The starting design is a 91-residue minibinder that lays two helices against TrmB, a transcriptional regulator from Halobacteria.

Target: MSELFYVVDVGDPSETETRQLYQNTSEEVSVITNSFAYFDDVRPAVEDALERGIDISVLFLDPRLLPEAKAAVQVEIVDELASAYSQIDYRFSETVLPWRGTFIDPSMDYDSGKAIFLVEETDVPNHRRQAAITENGSFVAGMKQYFDLIWEYKSLVDRPSR

Starting binder: HEEKMEKLERIVQQLQAIIMRIAIILQKALQELEEAEKKNDDDDDDDDDDEDSRQLKIVIKIIMVILDQMQQHVEQIMEEFEEVEKEKKKQ

Folding the sequences together gives this model.
């Protein structure tokens, strides 16, 4: 396996590595998140990417599948995206995806792209869940295909009420 | 009904293709782990070798969890397909 996976010892993807993805992308960013609670920490990099014409798509989890506290954070972030960052597309996934995180620039030739992600494990506390960085182009392409499938067939444009 | 069944069929086909792609990556990772463990047996004092094998085992676990969840999603979609077929027969 010539493409590398790097394990990170954090419950959520590292903010430094996530910021670098936004800085290094040339075409697109895809985000899978519950509430995007870390948005303020990556905001300057997001704004810089938008100025460069980067397409940013966010797949939130349906707030009815979140604890009340996380759903409250989510609505604040969604309202901010709608009012101040109208170039960012977002939808709400009807199902929990296998991972959460950020990936950039998938290739149809399976030879580029990068991701930082946290594996979703039902009975594992967040601080014990596995996180990784990958530059495996085939894996990133698979992540994008799964993202697009959920986006098109299993997501909601309007945020459901609790 | 036919529009919904075609949609579900496309979802299943796309999920199965994604699963196959990820399974190939898993197979390569398992082969690399097997090779790495042979080298570690020859050099027990090398901490870098132990760390490399530990990292690779975690990567394999990550990929296996993802594949398991994707397969469960396929099963859920196939159950939806069967429900649509039952409703079609009632009409």
């Amino acid at each position: 396996m010539s493409e590398l996976f790097y394990v990170v010892d954090v419950g959520d993807p590292s903010e430094t590595e996530t910021r670098q993805l936004y800085q290094n992308t040339s075409e697109e960013v895809s985000v899978i998140t519950n509430s995007f609670a870390y948005f303020d920490d990556v905001r300057p990099a997001v704004e810089d990417a938008l100025e460069r014409g980067i397409d940013i798509s966010v797949l939130f989890l349906d707030p009815r599948l979140l604890p009340e506290a996380k759903a409250a954070v989510q609505v604040e972030i969604v309202d901010e995206l709608a009012s101040a960052y109208s170039q960012i597309d977002y939808r709400f996934s009807e199902t929990v995806l296998p991972w959460r995180g950020t990936f950039i620039d998938p290739s149809m030739d399976y030879d580029s792209g990068k991701a930082i992600f946290l594996v979703e494990e039902t009975d594992v506390p967040n601080h014990r869940r596995q996180a990784a960085i990958t530059e495996n182009g085939s894996f990133v392409a698979g992540m994008k295909q799964y993202f697009d499938l959920i986006w098109e067939y299993k997501s909601l444009v309007d945020r459901p009420s609790r | 009904h036919e529009e919904k069944m075609e949609k579900l069929e496309r979802i299943v086909q796309q999920l199965q293709a994604i699963i196959m792609r990820i399974a190939i990556i898993l197979q390569k990772a398992l082969q690399e782990l097997e090779e790495a463990e042979k080298k570690n047996d020859d050099d027990d004092d090398d901490d870098d070798d132990d760390e490399d094998s530990r990292q690779l085992k975690i990567v394999i676990k990550i990929i296996m969890v993802i594949l398991d969840q994707m397969q469960q999603h396929v099963e859920q979609i196939m159950e939806e397909f069967e429900e649509v077929e039952k409703e079609k027969k009632k009409q």

Helix 1 runs along the target's helix from Ser138 to Tyr153 and reaches its N-terminus. Helix 2 covers strand residues Phe5, Val7 and Phe117 and the Pro98 loop. Every structure and binding effect here is computed, not measured. Each mutant is built on the best design so far, the reference, and compared with it.

We begin with Leu56Met/Ile62Asn/His73Tyr, which would seem to leave predicted affinity about where it was. Tyr73 trades a hydrogen bond to the target's Tyr146 for packing there and on Ile150 and Lys154. Met56 reaches target Phe5, Asn62 loses Phe117, and the pose shifts. Gains and losses may cancel.

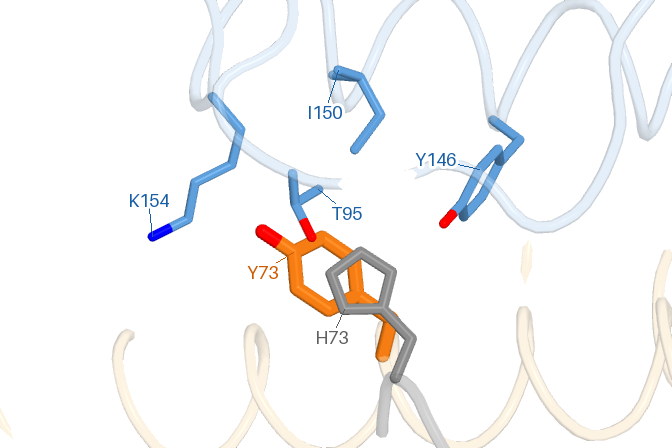
His73Tyr beside target Tyr146, Ile150 and Lys154, with the old side chain gray, the new one orange and target residues blue. The close-ups each come from a single predicted structure, whose polar contacts are dashed; the text counts only contacts that most of the models share.

Under Ile18Leu/Ile62Trp/Val65Asn, modelled affinity hardly moves. The binder resettles, with Leu18 leaving the target's Gln145 and Tyr146 for Tyr110, Ser138 and Ala141. Trp62 keeps only target Val119, which Asn65 lets go, apparently at little net cost.

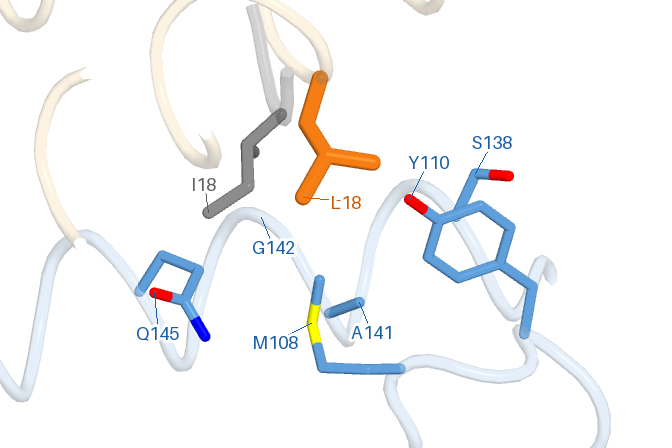
Ile18Leu near target Tyr110, Ser138 and Ala141, with the old binder overlaid on the new pose.

Ile18Lys/Ala29Ile seems, by prediction, to hurt binding. Lys18 hydrogen-bonds to the target's Tyr110 and Gln145 but leaves Gly142 and Tyr146, while Ile29 moves from Met1 to Leu4. In the shifted pose, binder Gln14 and Leu15 lose target Leu149. The polar gains perhaps cannot repay the lost packing.

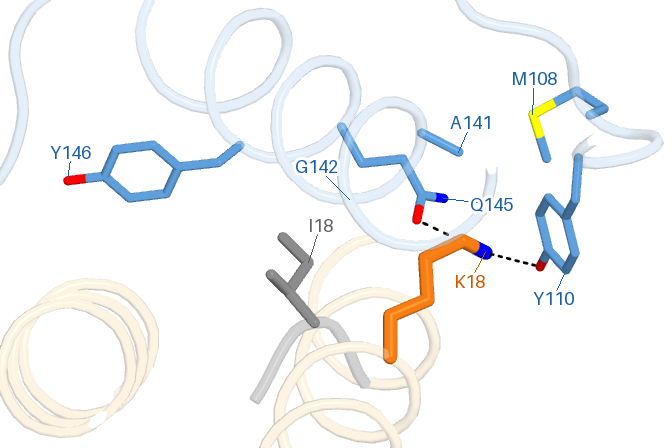
Ile18Lys with target Tyr110, Gln145 and Tyr146.

Per the model, binding after Arg21Tyr/Ile22Val drops sharply. Arg21 hydrogen-bonded to and lay against the target's Tyr110, whereas Tyr21 only packs on Ser138. Val22 still meets target Phe139, with a smaller side chain. Either loss could be responsible.

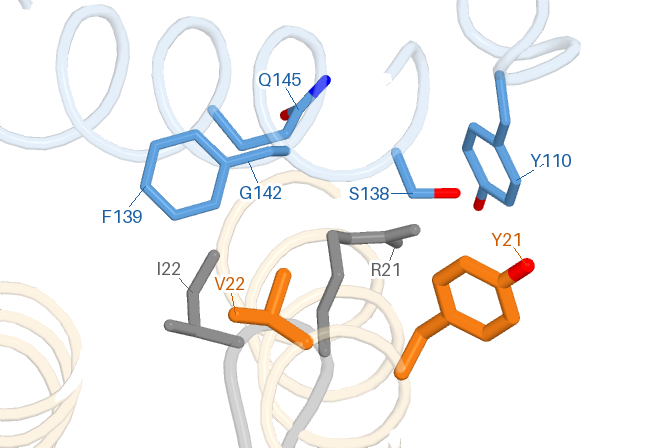
Arg21Tyr/Ile22Val with target Tyr110, Ser138 and Phe139.

If we make Gln14Leu/Val59Ile, binding is expected to be poorer. Leu14 keeps the target's Leu149, and Ile59 adds Val7 to its contact with Phe5. Nothing is visibly lost, so the contacts leave this result unexplained.

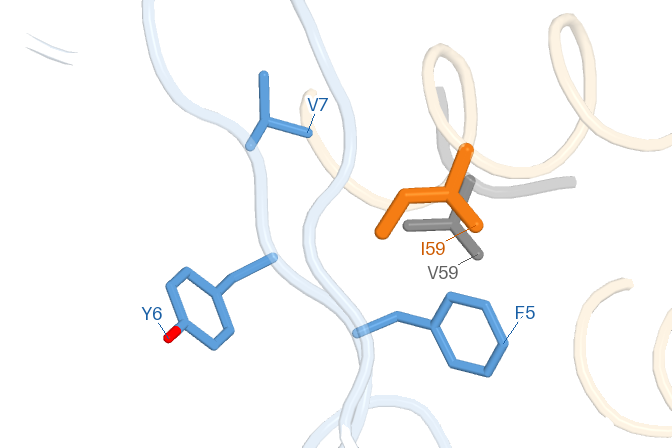
Val59Ile with target Phe5 and Val7.

With Glu32Asp/Val59Lys/Gln69Asn, predicted affinity is severely compromised. The shorter Asp32 loses the hydrogen bond to the target's Met1 backbone. Lys59 bonds to the backbone of target Ser2 and Phe5, and Asn69 to Tyr146, but the pose shifts and binder Arg21 loses its bond to Tyr110. A charge beside the nonpolar Phe5 may be disruptive.

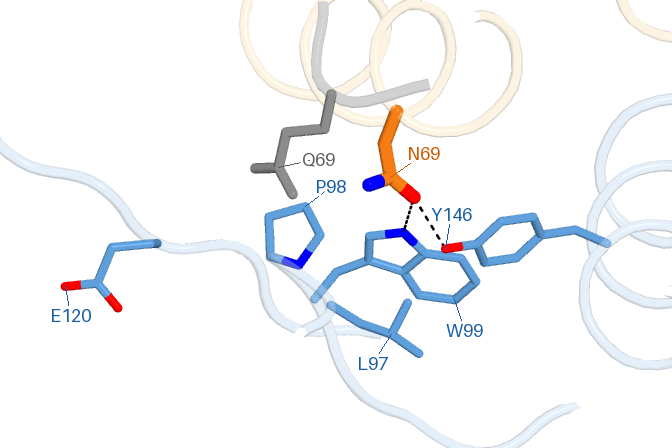
Gln69Asn with target Pro98 and Tyr146.

It would seem that Arg10Ala/Ile58Leu/Lys61Met leaves computed affinity much lower. Leu58 keeps the target's Val7 but loses Gln130. Ala10 and Met61 make no lasting contact, where their predecessors grazed target Tyr153 and Glu121. These modest changes hardly explain such a drop, though removing two positive charges against an acidic target may contribute.

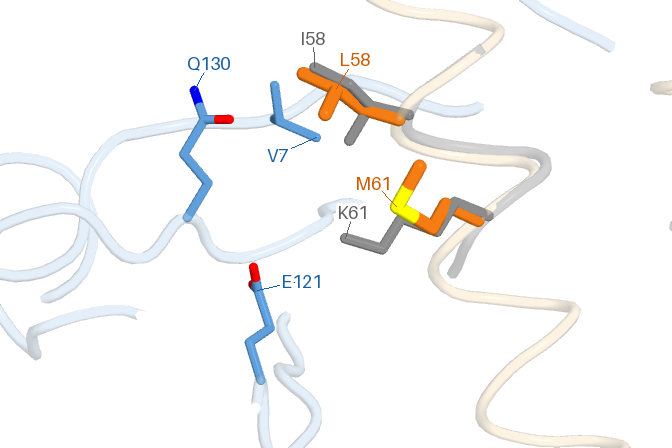
Ile58Leu/Lys61Met with target Val7, Glu121 and Gln130.

Under Arg21Lys/Ile22Leu/Gln55Tyr, predicted affinity falls steeply. The original residues met the target's Tyr110, Phe139 and Val7, respectively, but the mutant cannot be placed reliably, so we have no new contacts to read. This is the second large loss involving binder positions 21 and 22, and neither separates them.

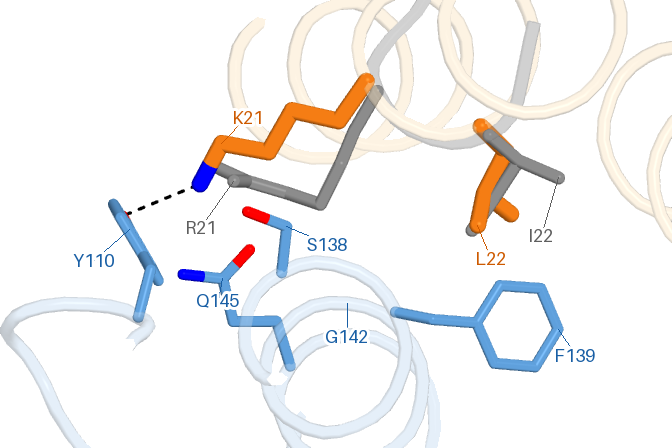
Arg21Lys/Ile22Leu with target Tyr110, Ser138 and Phe139.

Ile62Tyr/Gln69Phe/Glu80Trp seems to matter little for modelled binding. Tyr62 adds hydrogen bonds to the target's Glu121 and Gln130 backbone, and Phe69 spreads from Pro98 onto Leu97, Trp99 and Tyr146. However, Trp80 gives up the salt bridge to target Lys154, and the pose shifts, possibly offsetting those gains.

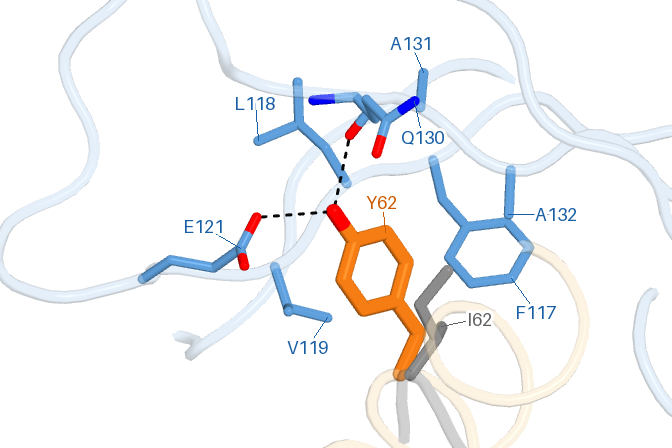
Ile62Tyr with target Phe117, Val119, Glu121 and Gln130.

Per the model, Ile11Phe/Gln14Glu moves binding neither clearly up nor down. Phe11 adds the target's Lys154 to Leu149 and Tyr153. Glu14 stays on Leu149, but binder Leu15 slips off it, so this may be an even exchange. The starting design is still our reference.

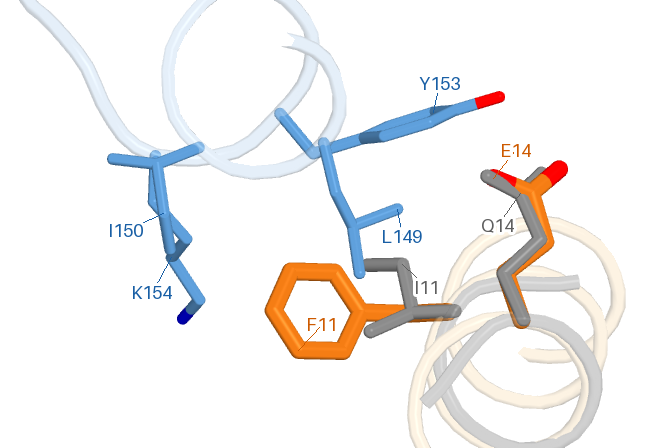
Ile11Phe/Gln14Glu with target Leu149, Tyr153 and Lys154.

If we make Arg10Ile/Ile22Phe, binding is predicted to be better. Ile10 rests on the target's Tyr153, which arginine only brushed. Phe22 keeps target Phe139 and extends over Gly142 and Met143. Glycine has no side chain, so the ring plausibly fills room that smaller residues leave empty. We cannot divide the credit, and both edits enter the new reference.

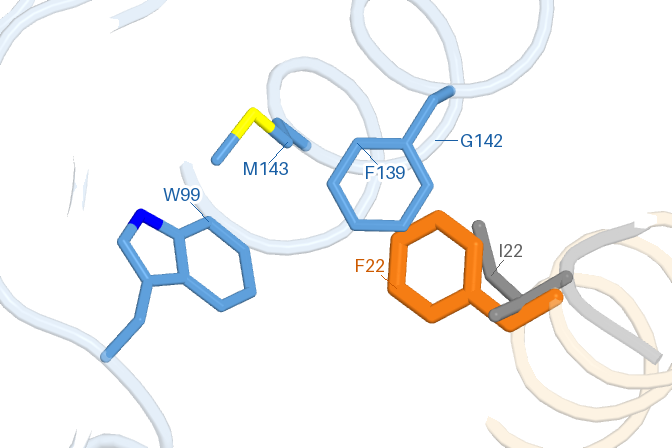
Ile22Phe with target Phe139, Gly142 and Met143.

With Lys7Arg/Ile11Met/His73Asn, modelled affinity is improved. Arg7 and Met11 keep their predecessors' partners around the target's Tyr153. Where histidine bonded only to target Tyr146, Asn73 also hydrogen-bonds to Thr95 and the Val96 backbone. A compact amide, both donor and acceptor, may suit this polar spot, though its effect is not isolated. All three edits are carried into the reference.

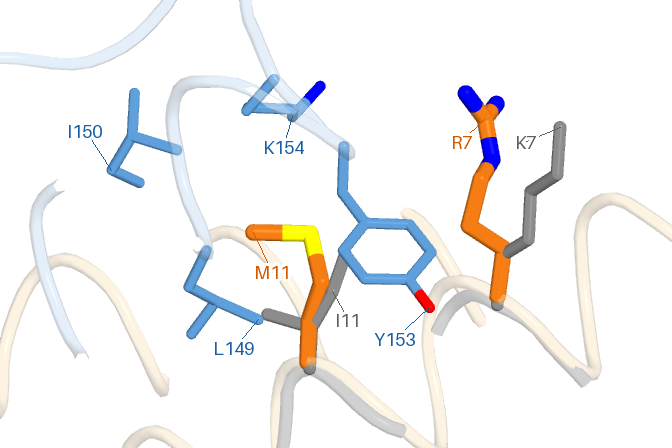
Ile11Met and Lys7Arg with target Leu149, Tyr153 and Lys154.

It would seem that Leu56His/Ile62His/Gln76His lowers predicted affinity. His62 gains contacts, including a hydrogen bond to the target's Gln130 backbone, but His56 loosens from target Ser2 and His76 holds nothing steadily. Binder Lys28 and Glu32 also lose contacts at the target's N-terminus. Since position 62 has accepted varied residues, that loosening may be the cost.

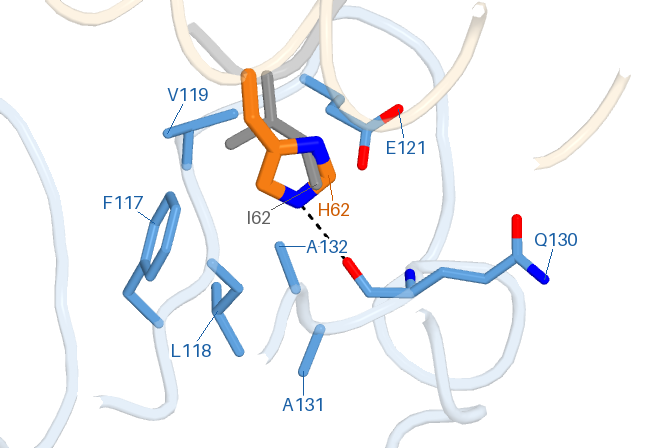
Ile62His with target Phe117, Val119 and Gln130.

Under Val59Ser/Lys61Leu, computed affinity moves downward. In the current reference, Lys61 forms a salt bridge with the target's Glu121, which leucine cannot make. Ser59 gains a hydrogen bond to the target's Phe5 backbone, but binder Ile25 loses Phe5 and Phe22 loses Met143. Both the missing charge and the disturbed packing could matter.

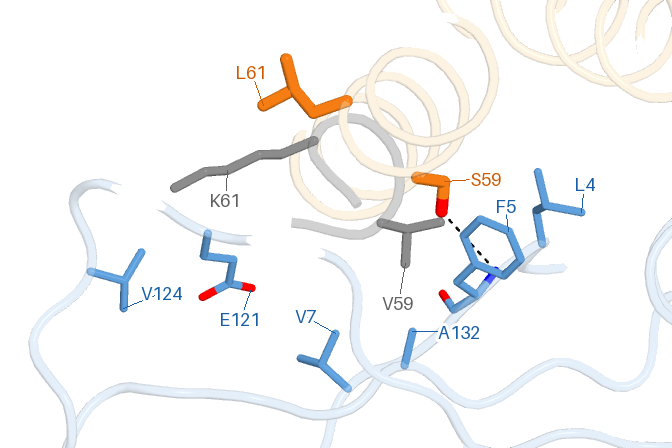
Val59Ser/Lys61Leu with target Leu4, Phe5 and Glu121.

Met11Phe/Lys61Arg seems to hurt modelled binding. Phe11 adds the target's Ile150, and Arg61 keeps the Glu121 salt bridge while bonding to Gln130. Farther away, binder Ile18 loses target Gly142 and Ile25 loses Phe5. Perhaps the bulkier pair unsettles helix 1, although Phe11 was tolerated in an earlier mutant.

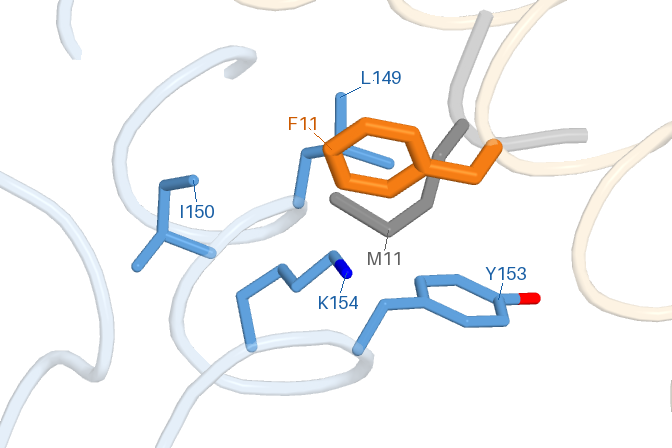
Met11Phe with target Leu149, Ile150, Tyr153 and Lys154.

The best design overall therefore carries Lys7Arg/Arg10Ile/Ile11Met/Ile22Phe/His73Asn. It is predicted to bind far better than the start, with a confidently modelled interface.

Final binder: HEEKMERLEIMVQQLQAIIMRFAIILQKALQELEEAEKKNDDDDDDDDDDEDSRQLKIVIKIIMVILDQMQQNVEQIMEEFEEVEKEKKKQ

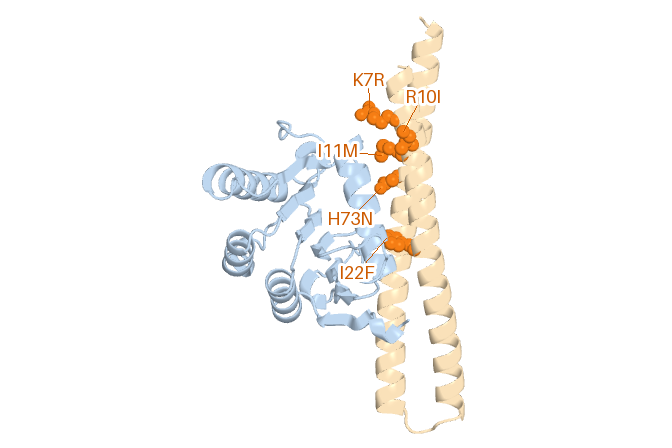
The final complex, with the target pale blue, the binder pale orange and the side chains changed from the start as orange spheres.

So what does this target want? On helix 1, the predictions favor nonpolar Ile10, Met11 and Leu15 along the target's Leu149 and Tyr153 patch, a hydrophobic residue at 18, and an aromatic at 22 over target Phe139, Gly142 and Met143. They favor keeping Arg21 against target Tyr110 and Glu32 at the target's N-terminus.

On helix 2, they favor Ile58 and Val59 on the target's Val7 and Phe5, Lys61 opposite Glu121, and a small amide at 73 linking Thr95, Val96 and Tyr146. Binder Ile25, Ile63 and Ile66 complete the hydrophobic contact but were never varied, while position 62 appears permissive.

The predictions discourage lysine at binder position 18 and replacing Arg21, Val59 or Lys61, though every such edit came with others. Extra contacts at one position are no guarantee, especially when packing elsewhere gives way.